Researcher: A histidine, with its ring and backbone both within reach of the binder, marks our site on a DUF2293 domain-containing protein from Alphaproteobacteria.

The target sequence is MNRRETVEDQLRRLAPAIPRFDLGAVADHALASRGLQTASPDKAAWLSLVAYVRHVYTGYEDLLADGYGAEAARHFCRDQINGVLAGWGCRRTVGESEDDEQNAGQRP

The starting 88-residue minibinder is SGIDQLKAILKVLSKNIKILIKILTENPANEEISDKAEKLTRATVANKFQVLDALDAGIAKPAFIKEKKEFLAEAKKKIKEIQELVAQ

Co-folded model of the target and the binder:
Amino acid sequence: MNRRETVEDQLRRLAPAIPRFDLGAVADHALASRGLQTASPDKAAWLSLVAYVRHVYTGYEDLLADGYGAEAARHFCRDQINGVLAGWGCRRTVGESEDDEQNAGQRP
Amino acid sequence: SGIDQLKAILKVLSKNIKILIKILTENPANEEISDKAEKLTRATVANKFQVLDALDAGIAKPAFIKEKKEFLAEAKKKIKEIQELVAQ
């Protein structure tokens, strides 16, 4: 399997009910991001999924524009991210330490 | 500054994604609308992550900014076209 197919398989395992559209968009990000291209496919799938949900389906960027620090904004959006993921059948969640570790210095 | 321009571009990219996802949600059975909106949404999300990467790196090259402004100008036209299809 090529890398896109492997990432998409990981995404389907993580989020079995992810809509086809969202799956494609997450995989696009996982393959295009220079920081994710060298990660294992399972890590790239998870990190791209979390980043996608944060930036597309939460108020994260609005909080940054209002002057919140990135750490605080990630904390405020954690429940929103996990709600979207749960709706897609994802049993994995973003926790406080995972949120900080996964997103530190990579995204505003 | 170049960083300020990228932040402004990011705001428009994010706004356009919200508009397009709403169109997709409200018109699921219309194949022409869904196909056009999906294609534009995926391109817009990809451009958004490119801008996010540039902002994280603190890099705001003029050619990159010009490219993103051109993408947004074309996206505005395509969104208007899609909205006209919805109104039919």
């Amino acid at each position: 399997m090529n890398r896109r197919e492997t990432v998409e398989d990981q995404l389907r395992r993580l989020a079995p009910a992810i809509p086809r559209f969202d799956l494609g968009a997450v995989a696009d990000h996982a393959l295009a991001s220079r920081g994710l291209q060298t990660a294992s496919p399972d890590k790239a799938a998870w990190l791209s999924l979390v980043a996608y949900v944060r930036h597309v389906y939460t108020g994260y960027e609005d909080l940054l524009a209002d002057g919140y620090g990135a750490e605080a904004a990630r904390h405020f959006c954690r429940d929103q991210i996990n709600g979207v993921l749960a709706g897609w059948g994802c049993r994995r969640t973003v926790g406080e330490s995972e949120d900080d570790e996964q997103n530190a210095g990579q995204r505003p | 500054s170049g960083i300020d321009q990228l932040k402004a571009i990011l705001k428009v990219l994010s706004k356009n994604i919200k508009i397009l996802i709403k169109i997709l949600t409200e018109n699921p059975a219309n194949e022409e609308i869904s196909d056009k909106a999906e294609k534009l949404t995926r391109a817009t999300v990809a451009n958004k992550f490119q801008v996010l990467d540039a902002l994280d790196a603190g890099i705001a090259k003029p050619a990159f900014i010009k490219e993103k402004k051109e993408f947004l100008a074309e996206a505005k036209k395509k969104i208007k076209e899609i909205q006209e299809l919805v109104a039919q």

How do they meet?

Modeller: Every structure and binding outcome here is a prediction from a modelled interface, with nothing measured. That histidine is target His55, which touches Lys48, Phe49 and Leu52 on the binder's second helix. Earlier turns of that helix cover target Phe21 and Tyr52, while the first helix reaches target Tyr57, Glu61 and Asp62. Each design is compared with the parent, meaning the best design so far.

Researcher: What does Arg42→Leu + Phe49→Leu do to the binder?

Modeller: It is predicted to diminish binding sharply. In the parent, Arg42 forms a salt bridge with target Asp28, and Phe49 nestles against target His29, Ala51, Tyr52 and His55. The variant has no reliable placement, so either the lost charge or the lost ring could be responsible.

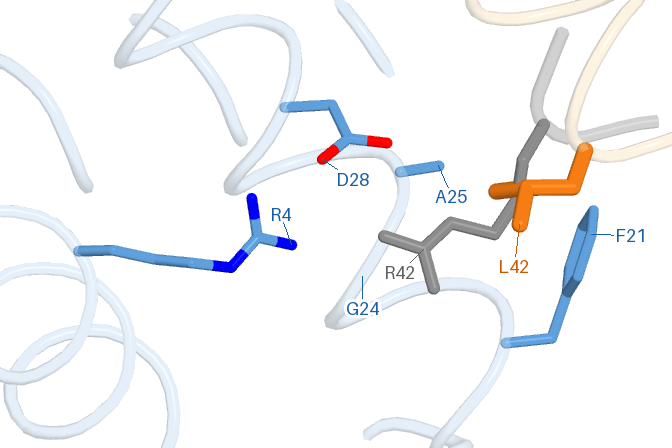
Arg42→Leu near target Arg4, Phe21 and Asp28, with the old side chain gray, the new one orange and target residues blue. Only one of the repeated predictions is pictured each time, with dashes for its possible hydrogen bonds; only those that persist from model to model count as bonds in the text.

Researcher: And Ser14→Ala + Phe49→Met?

Modeller: The modelled interface deteriorates greatly, leaving the binding geometry uncertain. Alanine lacks the hydroxyl that lets first-helix Ser14 hydrogen-bond to target Glu61, and flexible methionine may be a poor substitute for a flat ring.

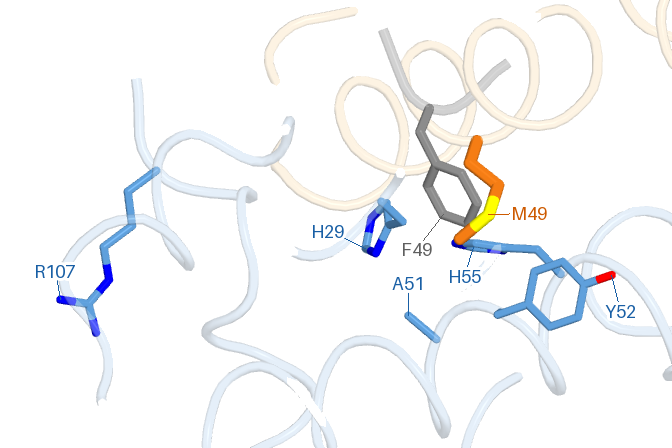
Phe49→Met among target His29, Ala51, Tyr52 and His55.

Researcher: What about Phe49→Leu + Leu52→Phe?

Modeller: That design is strongly disfavored by the calculation. Both original residues touch target His55, and the new contacts cannot be trusted. A ring one turn along apparently does not make up for the one removed.

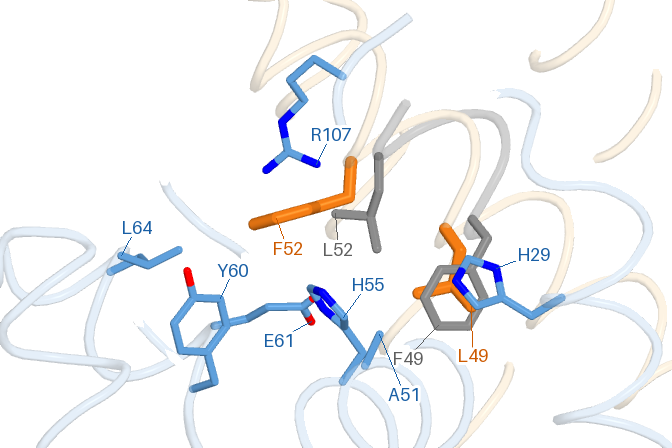
Phe49→Leu + Leu52→Phe near target His29, His55 and Tyr60.

Researcher: How does Asp53→Lys fare?

Modeller: Predicted binding is essentially unchanged, and the parent stays. Asp53, on the second helix, has no consistent target partner. Lysine comes near the similarly positive target Arg34, with no evident net cost.

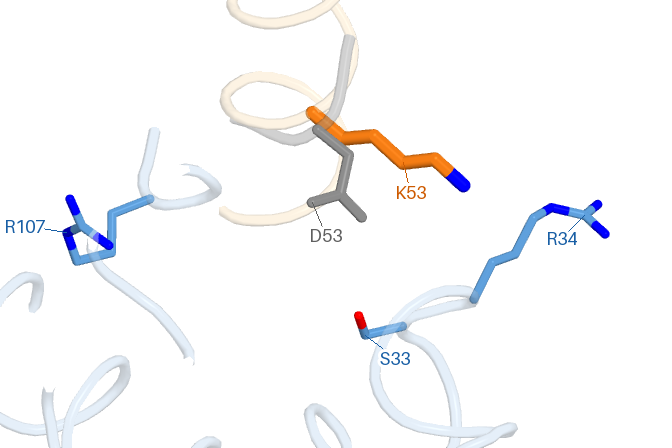
Asp53→Lys beside target Ser33, Arg34 and Arg107.

Researcher: And Leu52→Glu?

Modeller: It is predicted to bind far more weakly. Leucine rests against target His55, whereas the glutamate variant finds no dependable position. This single substitution suggests that the spot suits nonpolar packing better than a carboxylate, which is costly to strip of water.

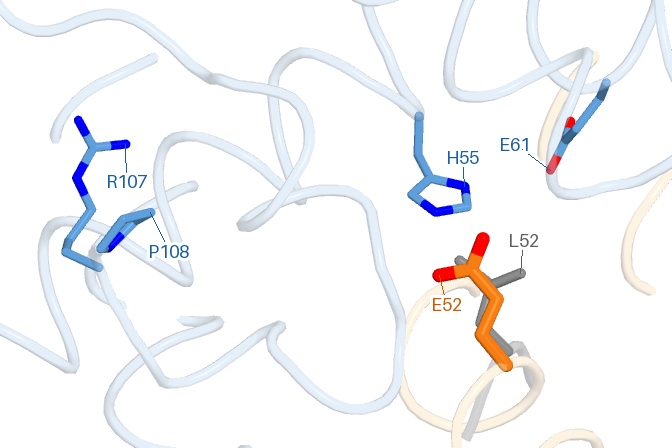
Leu52→Glu near target His55 and Glu61.

Researcher: What happens with Lys48→Asn + Phe49→Ser?

Modeller: The modelled interface deteriorates severely. Lys48 hydrogen-bonds to the backbone of target His55 and forms a salt bridge with target Glu61. Asparagine is shorter and neutral, and serine offers little packing surface, though where they would sit is unresolved.

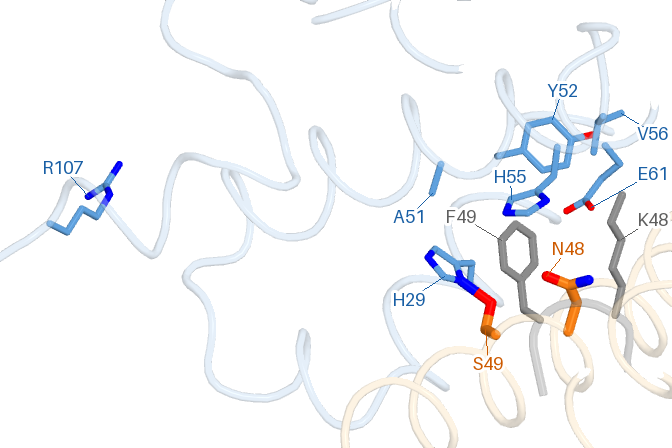
Lys48→Asn + Phe49→Ser with target His29, Tyr52, His55 and Glu61.

Researcher: What about Arg42→Val alone?

Modeller: It is predicted to bind worse. Valine still touches target Phe21 but gives up the packing against target Gly24 and the bridge to Asp28. Those losses seem to outweigh both relief from the like charge of target Arg4 and new contacts from binder Ile21 and Val45 to target Val56.

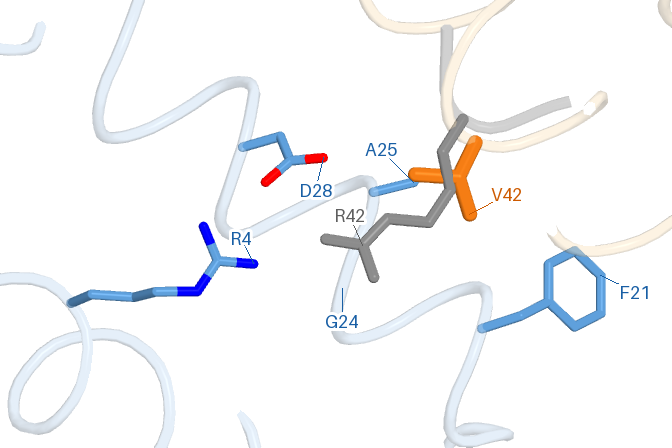
Arg42→Val near target Arg4, Phe21, Gly24 and Asp28.

Researcher: And Leu10→Ile + Thr25→Gln?

Modeller: The modelled interface improves, making this the parent. The contacts do not explain why. On the first helix, position 10 only grazes target Glu61 before and after, and position 25 has no stable partner. Binder Lys48 even stops packing against target His55, though it keeps its polar contacts.

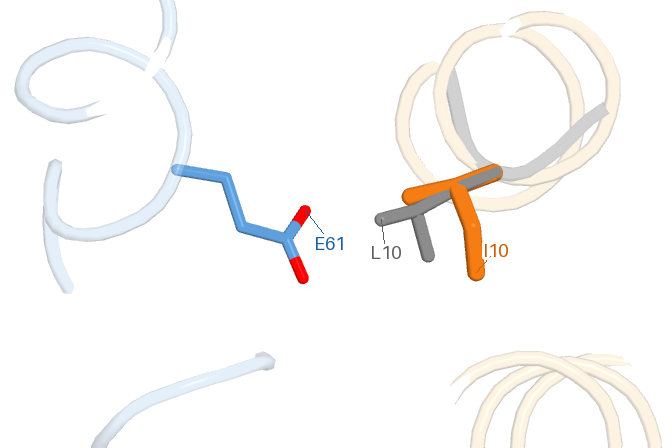
Leu10→Ile beside target Glu61.

Researcher: How does Ser14→His + Phe49→Thr compare?

Modeller: It is predicted to bind much worse, with no trustworthy arrangement. Histidine may not reproduce serine's hydrogen bond to target Glu61, and threonine is probably too small to span target His29, Tyr52 and His55.

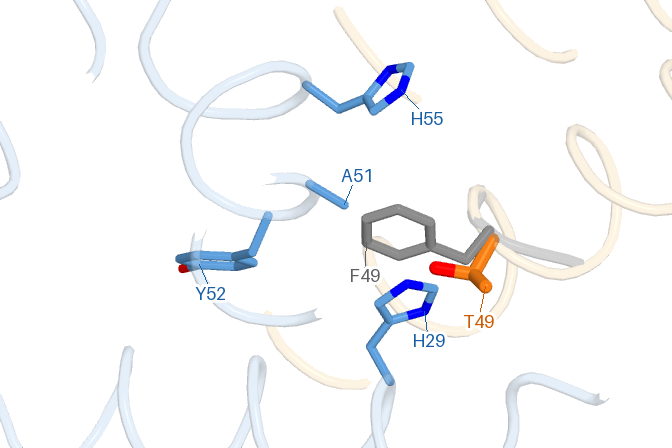
Phe49→Thr, laid onto the parent's pose, among target His29, Tyr52 and His55.

Researcher: And Lys48→Pro + Phe49→Tyr?

Modeller: The calculation heavily disfavors the pair and cannot settle on a bound structure. Proline removes the charge that pairs with target Glu61 and may distort the second helix, so this says little about tyrosine itself.

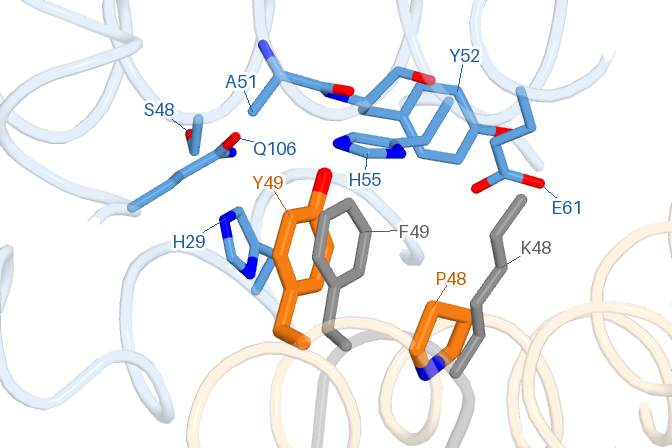
Lys48→Pro + Phe49→Tyr, laid onto the parent's pose, near target His29, His55 and Glu61.

Researcher: What about Val45→Ile + Phe49→Tyr?

Modeller: Together they are predicted to diminish binding greatly. Binder position 45 shifts from target Tyr52 to Val56, and Tyr49 retains only target His29. Binder Ser14 also loses its hydrogen bond to target Glu61, and binder Asp56 its contact with target Arg107. This patch may have little room for an extra methyl or hydroxyl.

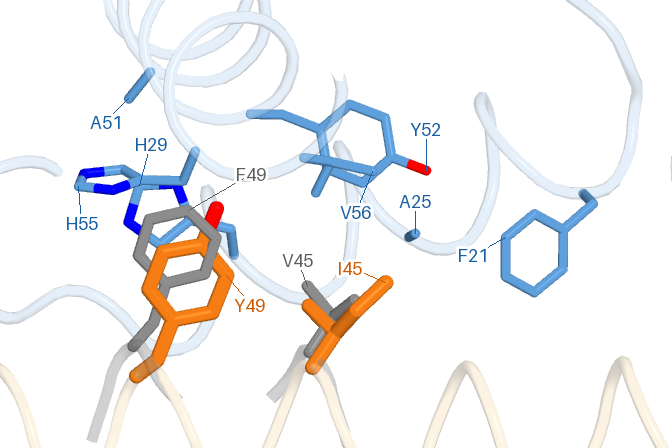
Val45→Ile + Phe49→Tyr with target His29, Tyr52, His55 and Val56.

Researcher: And Glu38→Arg + Phe49→Ala?

Modeller: That design is predicted to bind far more weakly, and its placement is uncertain. Second-helix Glu38 bridges to target Arg20 and touches target Phe21. Arginine could turn attraction into repulsion, while alanine removes the ring at 49.

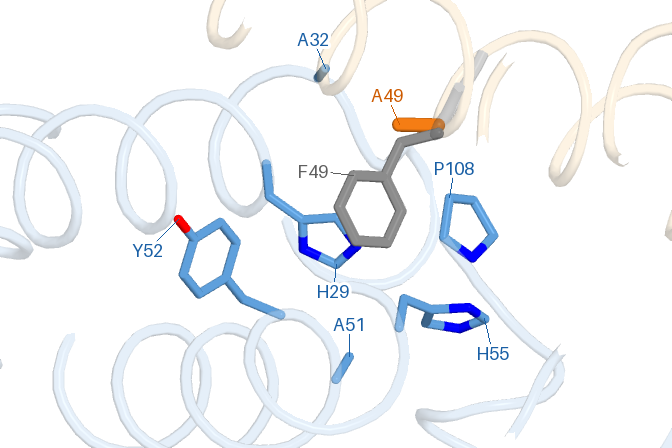
Phe49→Ala among target His29, Ala51, Tyr52 and His55.

Researcher: What does Ile21→Met + Glu38→Val do?

Modeller: The modelled interface deteriorates. On the first helix, methionine trades target Tyr57 for Phe21 and Val56. Val38 loses the bridge to target Arg20 and only brushes target Phe21, which binder Leu24 no longer touches. Disturbed packing around that ring may contribute.

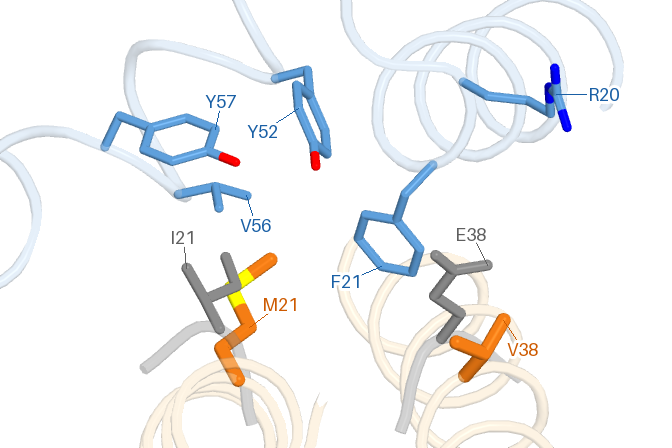
Ile21→Met + Glu38→Val near target Arg20, Phe21, Val56 and Tyr57.

Researcher: And Glu38→Asp + Asp56→Thr?

Modeller: This pair is predicted to boost binding and is carried forward. Asp38 also loses the bridge to target Arg20 and most contact with Phe21, so that bridge appears dispensable. Further along the second helix, Thr56 lets go of target Arg107. Binder Arg42 gains packing against target Ala25, but that hardly explains the result.

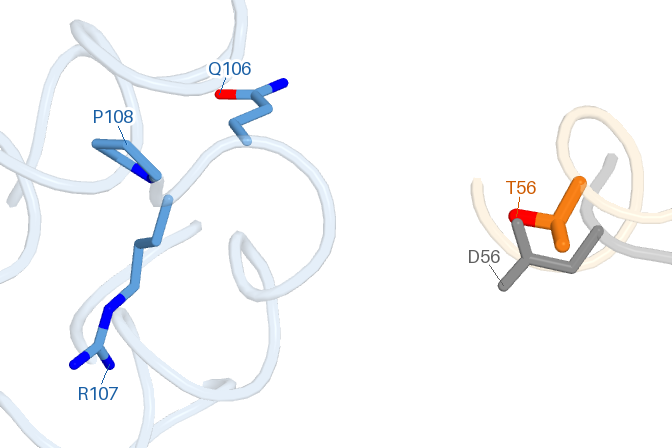
Asp56→Thr beside target Gln106, Arg107 and Pro108.

Researcher: How about Lys18→Gln + Phe49→Leu?

Modeller: It is predicted to bind much worse, without a dependable bound structure. First-helix Lys18 initially bridges to target Asp62 but has no steady partner in this parent. Suspicion therefore falls on losing the ring against target His29, Ala51 and His55, although the pair cannot prove it.

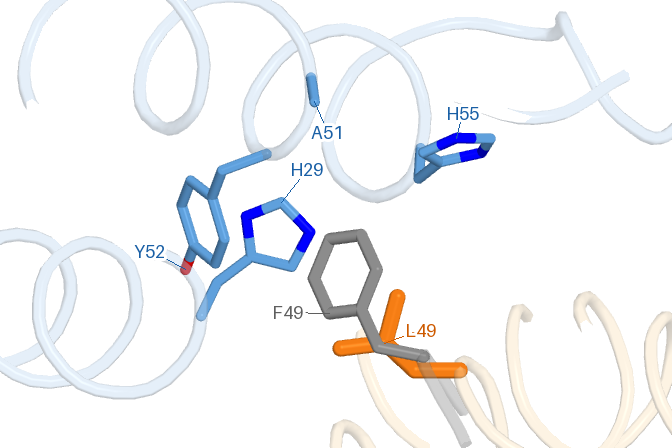
Phe49→Leu with target His29, Ala51, Tyr52 and His55.

Researcher: And Thr41→Tyr?

Modeller: The calculation favors it, and it becomes the parent. Second-helix Thr41 has no persistent contact by this stage. Tyrosine lies against target Phe21 and Ala25 and hydrogen-bonds to target Tyr52, suggesting that its reach, ring and hydroxyl suit this patch. Binder Val45 also takes over from Arg42 in touching target Ala25.

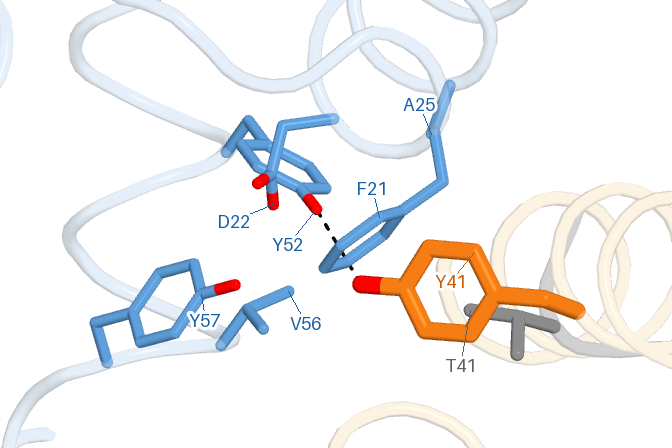
Thr41→Tyr among target Phe21, Ala25 and Tyr52.

Researcher: What about Ile17→His + Arg42→Met?

Modeller: The modelled interface deteriorates sharply, and no new contacts can be assigned. Methionine cannot keep the salt bridge to target Asp28, while histidine adds polarity where first-helix Ile17 skims target Val56. Either could matter.

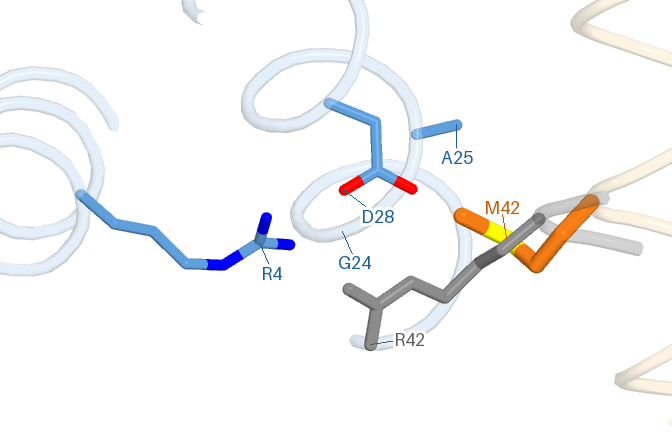
Arg42→Met near target Arg4, Gly24 and Asp28.

Researcher: And Val45→Tyr + Phe49→His?

Modeller: That design is strongly disfavored by the calculation, with no reliable placement. Tyrosine may crowd the space valine fills against target Ala25 and Tyr52. Histidine keeps a ring at 49, but a smaller, more polar one.

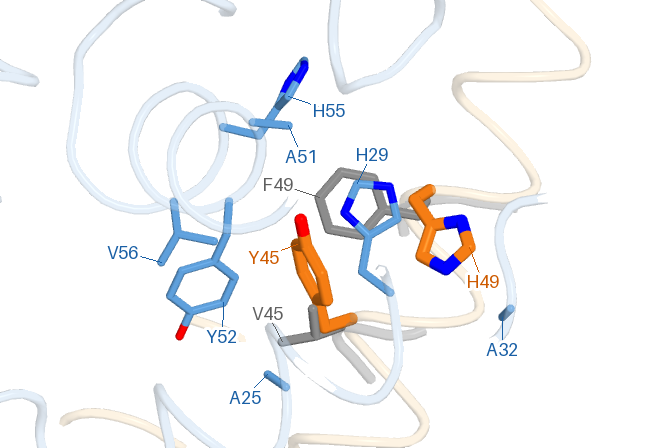
Val45→Tyr + Phe49→His with target Ala25, His29, Tyr52 and His55.

Researcher: Which design comes out best overall?

Modeller: The one carrying Leu10→Ile + Thr25→Gln + Glu38→Asp + Thr41→Tyr + Asp56→Thr. It is predicted to bind far more tightly than the start, with a confidently modelled interface.

Its sequence is SGIDQLKAIIKVLSKNIKILIKILQENPANEEISDKADKLYRATVANKFQVLDALTAGIAKPAFIKEKKEFLAEAKKKIKEIQELVAQ

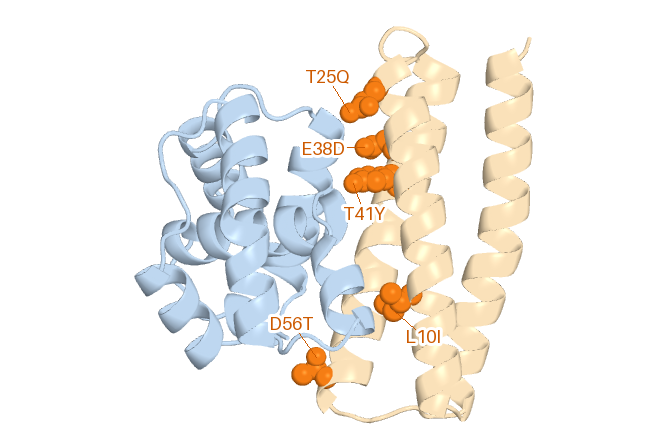
The final complex, with the target pale blue, the binder pale orange and side chains that differ from the start as orange spheres.

Researcher: So what does this target want from a binder?

Modeller: The predictions favor a closely fitted nonpolar face on the second helix: Tyr41 reaching target Phe21 and Tyr52, compact Val45 against target Ala25, Phe49 among target His29, Tyr52 and His55, and Leu52 on target His55. Every design replacing Phe49 fares far worse, although each carries another substitution too.

Around that face, they favor positive side chains, with Arg42 paired to target Asp28 and Lys48 to target Glu61, which also accepts a hydrogen bond from binder Ser14. In the final model, binder Ile21, Leu24 and Gln25 help cover target Phe21, and binder Thr56 meets target Pro108, though their individual worth is unknown.

The calculations argue against replacing Phe49, putting a negative charge at binder position 52 or exchanging Arg42 for a nonpolar residue, and more tentatively against enlarging Val45.